The target is serine O-acetyltransferase from Clostridium perfringens.

Target sequence: MSAYKLYRLSRYFYEKNIVVISKILVKLNKVINNCYIPYTAEIGVGTEFAYGGIGVVIHDKSIIGENCIIGQGITIGGRGIHGGPPIIGNNVFIGAGSRLIGDFKIGDFAQIGVNSVVIKEVPEYSVVAGIPARIIKRLDKYEN

Starting nanobody, numbered sequentially along the chain: EVQLVESGGGLVQAGGSLRLSCVASGIDFDEDFAAWYRQPPGNERDWVATIAEDIEKYADSVKGRFTVSRDNAKNTLYLQMNSLEPEDTATYYCWDNEALIWGQGTLVTVSS

Computed backbone of the complex, before any changes:
Amino acid sequence: MSAYKLYRLSRYFYEKNIVVISKILVKLNKVINNCYIPYTAEIGVGTEFAYGGIGVVIHDKSIIGENCIIGQGITIGGRGIHGGPPIIGNNVFIGAGSRLIGDFKIGDFAQIGVNSVVIKEVPEYSVVAGIPARIIKRLDKYEN
Amino acid sequence: EVQLVESGGGLVQAGGSLRLSCVASGIDFDEDFAAWYRQPPGNERDWVATIAEDIEKYADSVKGRFTVSRDNAKNTLYLQMNSLEPEDTATYYCWDNEALIWGQGTLVTVSS
């Protein structure tokens, strides 16, 4: 059973106030798919996890939009007193191994390069990469 | 040097089909994102399709008509374009999220 399907089922029981089952399903997802996707996270329809979500850790308060692709081994988290986690828009593609940490927004169609550490807002259609991540390109503009 | 080279563009009648190819050299296409974008004449670049492993995502304007695929043995990304319309006229670019580069583009012209 896929990481997303187990998450959806855990969310369903959470919304029905059967939290014990939700907790079991999150633990089952950890065992079967090697990921932590809490039932409290809001994850939009069509968002998928590459390699079945191996190594993904998602913050309890995460909001992730629709039709995203979440790379393996990523972390979405808070940054202590700086807050978080980030709010992630629609059609965001997150490269493997990246860390998205803090209180900011990631705009629609943004792309996060592999092994990036994102601690600031990412505008829509922007490519960010690096440690710390910086804007590299705009995907919607012509450049050579 | 890392390069992406697109090919397969050309002139085609509305309703026709084309298959675009993007061959990578100097880097392997990996399990991360590879994508097709297109830039219509005089317009900004639009997202077309993305593939990561077996995950495929498509822009609404091309769903059901275009198919993205990848052959790792040939280090090649493909875009099969069916039921082409004049609005599909654009330069099509290959994108790799690991290398963070574009190819040079291949022009597709769809005539009425």

All structures and outcomes here are model predictions, and none has been tested by experiment.

## Variant 1: I55N+E98N

In the nanobody's CDR2, I55 rests against target E48, A50 and I69, while E98 in CDR3 grazes target V114. Predicted binding after I55N+E98N is much weaker than for the parent sequence, the best design so far. No reliable binding pose emerges. A polar amide is probably a poor replacement for the greasy isoleucine, though E98N may contribute.

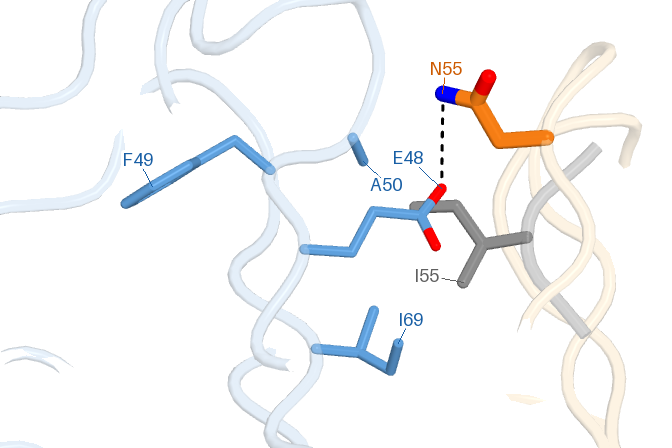
I55N near target E48, F49, A50 and I69, with the old side chain gray, the new one orange and target residues blue. Each close-up shows one of several predicted models, with close polar atoms joined by dashes; a bond that most other predictions lack is treated as absent in the text.

## Variant 2: N97W+I101T

Both positions are in CDR3. N97 lightly contacts target G95 and Q111 through V114, and I101 brushes target K137. According to the prediction, this variant binds far worse than the parent sequence. Its placement is uncertain. Tryptophan may be too bulky here, but its effect cannot be separated from that of I101T.

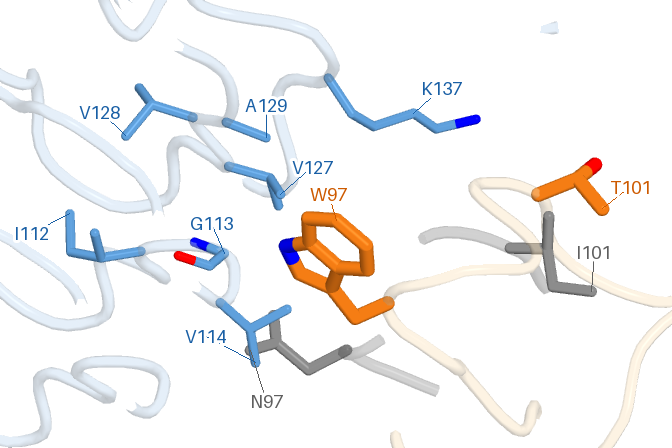
N97W+I101T near target I112, G113, V114, V127 and K137.

## Variant 3: D32S+E98D

D32 in CDR1 and E98 in CDR3 each just reach target V114. Against the target, the variant is predicted to perform on par with the parent sequence, which is retained. S32 has no lasting contact, and D98 still grazes target V114. Both positions seem peripheral.

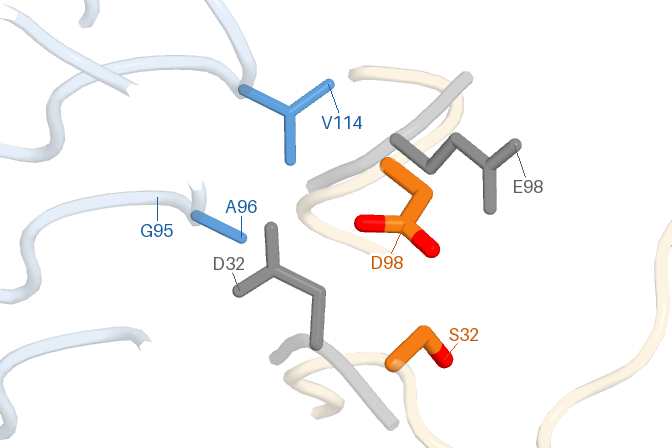
D32S+E98D near target G95, A96 and V114.

## Variant 4: F33Y+K57R

F33 in CDR1 lies against target I69 and F93. K57 in CDR2 forms a salt bridge with target E48, hydrogen-bonds to the target's G46 backbone and leans on its I69. Modelled binding after F33Y+K57R is much weaker, with no dependable pose. Arginine keeps the charge, but its broad guanidinium group may not fit where lysine does. The added hydroxyl at 33 remains another possible cause.

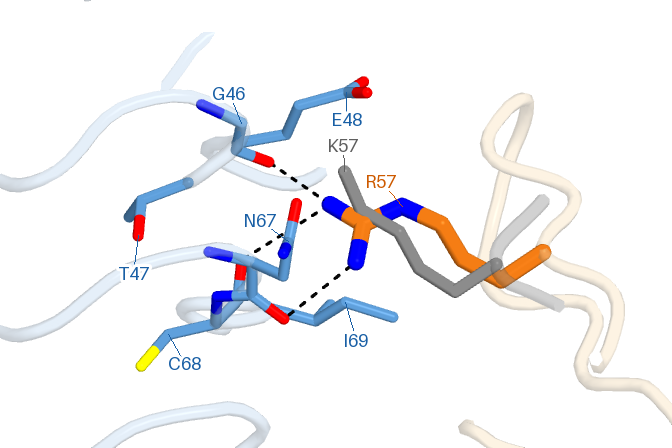
K57R near target G46, E48, N67 and I69.

## Variant 5: D32I+I101D

D32 skims target V114, and I101 skims target K137. The prediction has this variant binding worse than the parent sequence. D101 gains a salt bridge with target K137, I32 makes no stable contact, and CDR2 picks up contacts with target A50, Y51 and F93. Meanwhile, the nanobody loses the packing of E31 on target Y51 and Y37 on target L139, along with the backbone hydrogen bond from R45 to target D140. These losses may outweigh the gains, since an exposed salt bridge often adds little.

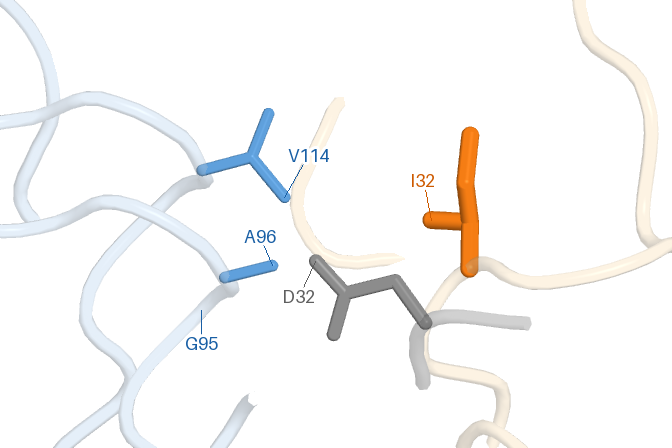
D32I near target G95, A96 and V114.

## Variant 6: F33M+I55Y

The nanobody's F33 and I55 both touch target I69, with F33 also on target F93 and I55 on target E48 and A50. Against the target, the variant is expected to perform far worse than the parent sequence. The model cannot place it with confidence. Methionine gives up a flat ring and tyrosine adds bulk, and either could spoil the fit around target I69.

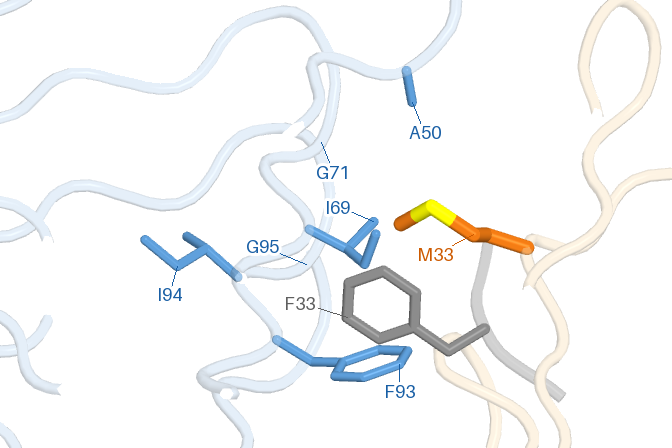
F33M near target A50, I69, G71 and F93.

## Variant 7: I55Y+K57T

In CDR2, I55 and K57 share target E48 and I69, with K57 supplying the salt bridge. Computed binding after I55Y+K57T is much weaker, and the pose is unresolved. Threonine is short and uncharged, so it cannot keep that bridge, and tyrosine may crowd the same patch.

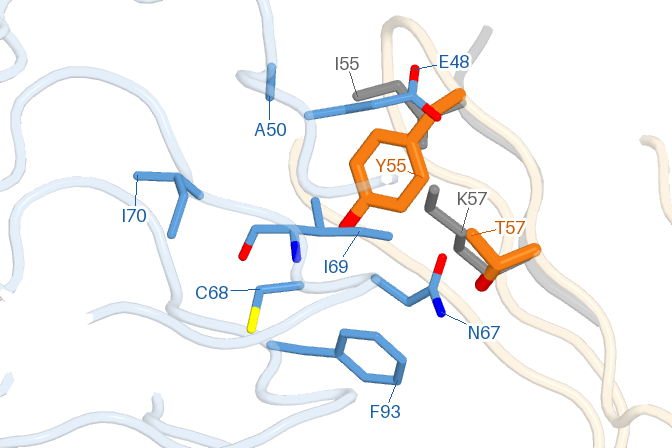
I55Y+K57T laid onto the earlier design's pose, near target E48, A50, N67 and I69.

## Variant 8: F33V+I55R

F33 covers target I69 and F93, and I55 sits on target E48, A50 and I69. According to the prediction, this variant binds far worse than the parent sequence. No convincing complex forms. Valine probably covers too little surface, while arginine, even near target E48, brings charge to a largely nonpolar contact.

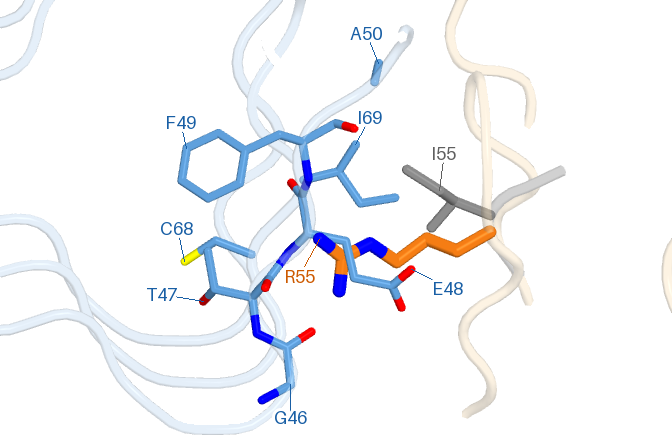
I55R laid onto the earlier design's pose, near target E48, F49, A50 and I69.

## Variant 9: F33Y+I55S

These substitutions again replace the hydrophobic pair, F33 and I55, that meets target I69. The variant's predicted performance falls far below that of the parent sequence. It has no trustworthy pose. Tyrosine preserves the ring, whereas serine removes most of the isoleucine's packing surface, making I55S the likelier cause.

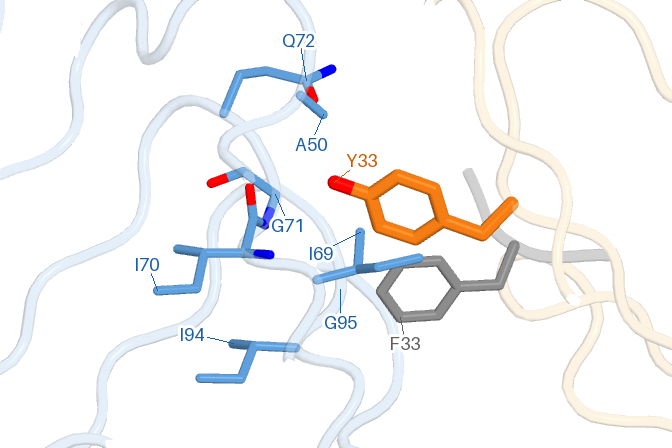
F33Y near target A50, I69, G71 and Q72.

## Variant 10: E31R+L100M

E31 in CDR1 touches and hydrogen-bonds to target Y51. L100 in CDR3 loosely contacts target G113, V127, A129 and K137. Predicted binding after E31R+L100M is about the same, and the parent sequence stays. R31 makes no persistent contact, while M100 settles against target V127, A129 and I136 and forms a backbone hydrogen bond with target K137. The gain and loss may cancel, or both may be minor.

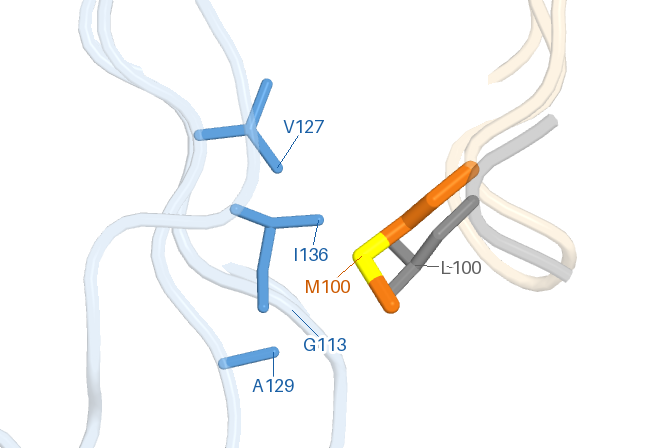
L100M near target G113, V127, A129 and I136.

## Variant 11: K57S+N97H

K57 bonds to target E48 and the target's G46 backbone, while N97 sits loosely by target G95 and Q111 through V114. The model has this variant binding far worse than the parent sequence, without a settled pose. Serine lacks lysine's reach and charge, a plausible explanation, although the histidine ring may also fit poorly.

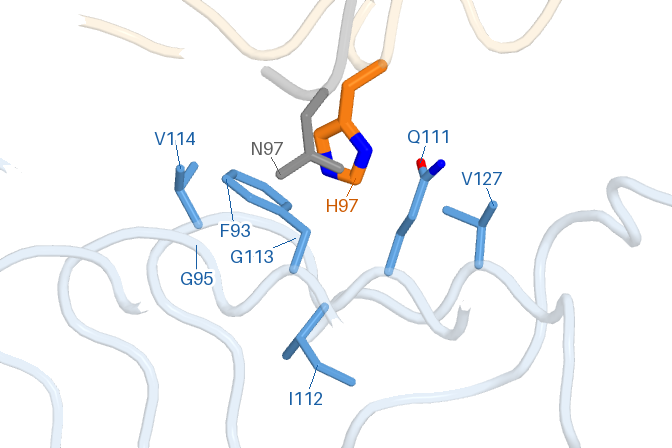
N97H near target F93, G95, Q111, G113 and V114.

## Variant 12: F33Y+N97L

F33 contacts target I69 and F93, and N97 only brushes the target around G95 and Q111 through V114. Against the target, the variant is predicted to perform better than the parent sequence, and both substitutions are carried forward.

Y33 now lies on target F93 and Q111, and L97 nestles against those residues and target V127. The nanobody's A52 gains contact with target F93, E53 with target A50, and D54 with the target's Y51 backbone, while E31 and Y37 lose some packing. Leucine probably fills a nonpolar space that asparagine left loose, though neither substitution is tested alone. Tyrosine is evidently acceptable at 33, which points to K57R and I55S in the earlier F33Y variants.

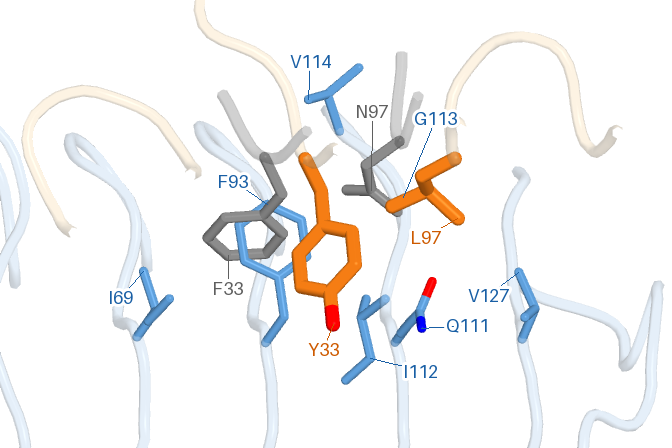
F33Y+N97L near target I69, F93, Q111 and V127.

## Variant 13: I55S+W95H

In the new parent sequence, I55 touches target E48, F49, A50 and I69. W95 in CDR3 hydrogen-bonds to target Q111 and rests on target K137 and L139. Expected binding after I55S+W95H is much weaker, and no reliable pose is found. Both substitutions shrink hydrophobic contacts. Because I55S also appears in an earlier large drop, the cost of W95H is unclear.

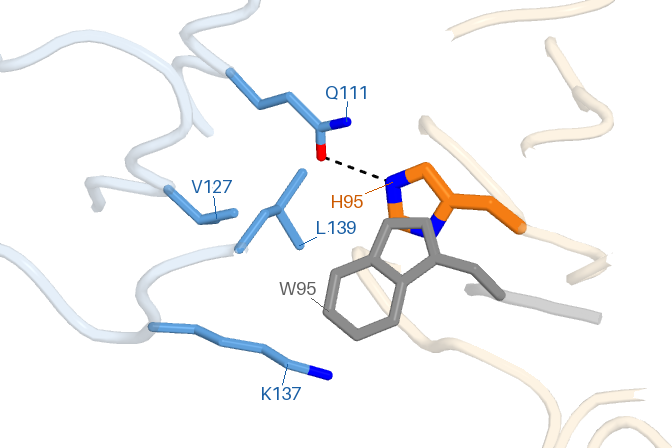
W95H near target Q111, V127, K137 and L139.

## Variant 14: D54T+I55V

D54 in CDR2 touches target Y51 and hydrogen-bonds to its backbone, while I55 spans target E48 through A50 and I69. According to the prediction, this variant binds worse than the parent sequence. T54 has no stable contact, and V55 keeps target E48 and I69 but loses F49 and A50. The nanobody's K57 also leaves target N67, though W102 gains target L139. The missing hydrogen bond and the shorter side chain at 55 could each account for the decline.

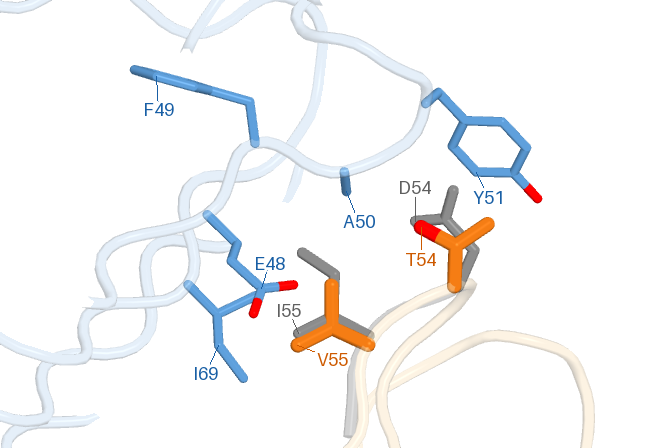
D54T+I55V near target E48, F49, A50, Y51 and I69.

## Variant 15: E31M+E53V

E31 hydrogen-bonds to target Y51, and E53 in CDR2 lies against target A50 and Y51. The variant's computed performance is level with that of the parent sequence, which is kept. M31 has no lasting contact, and V53 retains only target Y51. Among other shifts, the nanobody's Y33 trades packing on target Q111 for a hydrogen bond to target Q72, and D54 loses its bond to the target backbone. Neither glutamate appears essential.

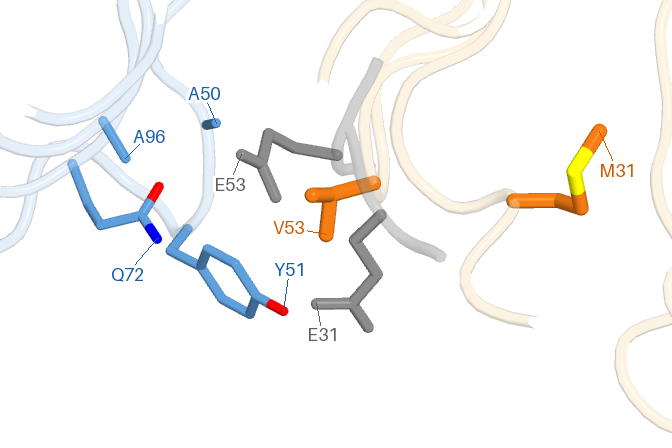
E31M+E53V near target A50, Y51, Q72 and A96.

## Variant 16: Y33A+L97V

The nanobody's Y33 and L97 both press on target F93 and Q111, and L97 also reaches target V127. Predicted binding after Y33A+L97V is much weaker, with no credible pose. Removing the ring and shortening the leucine probably leaves a gap over target F93.

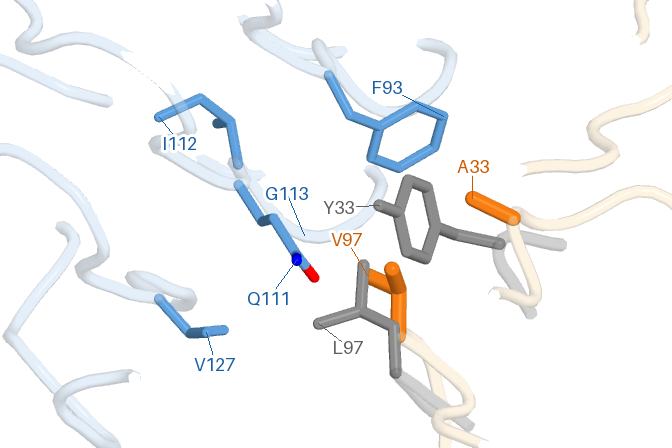
Y33A+L97V near target F93, Q111 and V127.

## Variant 17: D28T+E53Y

D28 in CDR1 makes no steady contact, and E53 rests on target A50 and Y51. According to the prediction, this variant binds better than the parent sequence, so both substitutions are kept. Y53 holds on to target A50 and Y51, extends to target G71, Q72, F93 and A96, and hydrogen-bonds to the A96 backbone. The nanobody's D54 also gains target A50. Tyrosine's broad ring and hydroxyl seem to suit a surface that glutamate and valine leave partly uncovered. T28 still has no regular contact, so E53Y is the likelier source of the gain, although it is not isolated.

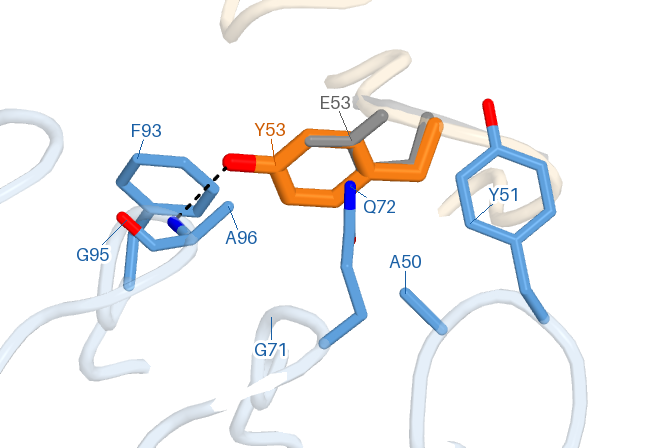
E53Y near target A50, Y51, G71, Q72, F93 and A96.

## What the predictions favor

The best design carries D28T+F33Y+E53Y+N97L. It has a confidently modelled interface and is predicted to bind far better than the starting nanobody.

Final sequence: EVQLVESGGGLVQAGGSLRLSCVASGITFDEDYAAWYRQPPGNERDWVATIAYDIEKYADSVKGRFTVSRDNAKNTLYLQMNSLEPEDTATYYCWDLEALIWGQGTLVTVSS

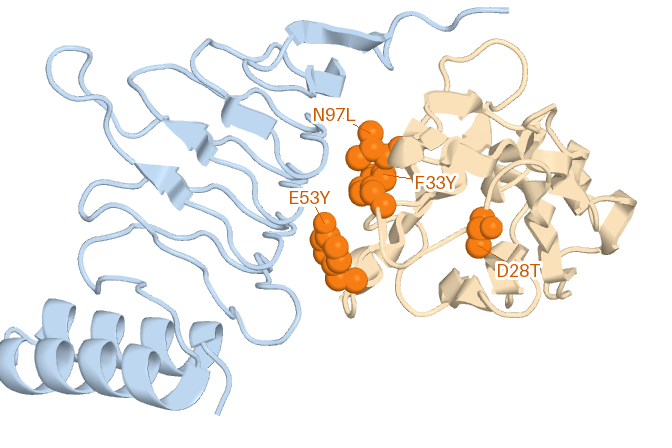
The final complex, with the target pale blue, the nanobody pale orange and side chains that differ from the start shown as orange spheres.

The predictions favor close coverage of the target's loops around F93. On the nanobody, this means an aromatic ring at 33, leucine at 97, and tyrosine at 53, which also bonds to the target backbone. Beside these, they favor isoleucine at 55 against target A50 and I69, lysine at 57 paired with target E48, and aspartate at 54 for the target's Y51 backbone. The nanobody's W95 and framework Y37 hydrogen-bond to target Q111, while W47 and W102 cover target F109 and L139. Of these four, only W95 is ever substituted.

Nanobody positions 31, 32, 98 and 100 accept some change without predicted gain. The changes to avoid are replacing I55 or K57, even conservatively, removing the ring at 33, and probably placing a ring at 97. Every variant with such a change is predicted to bind worse, though each carries a second substitution that may share the blame.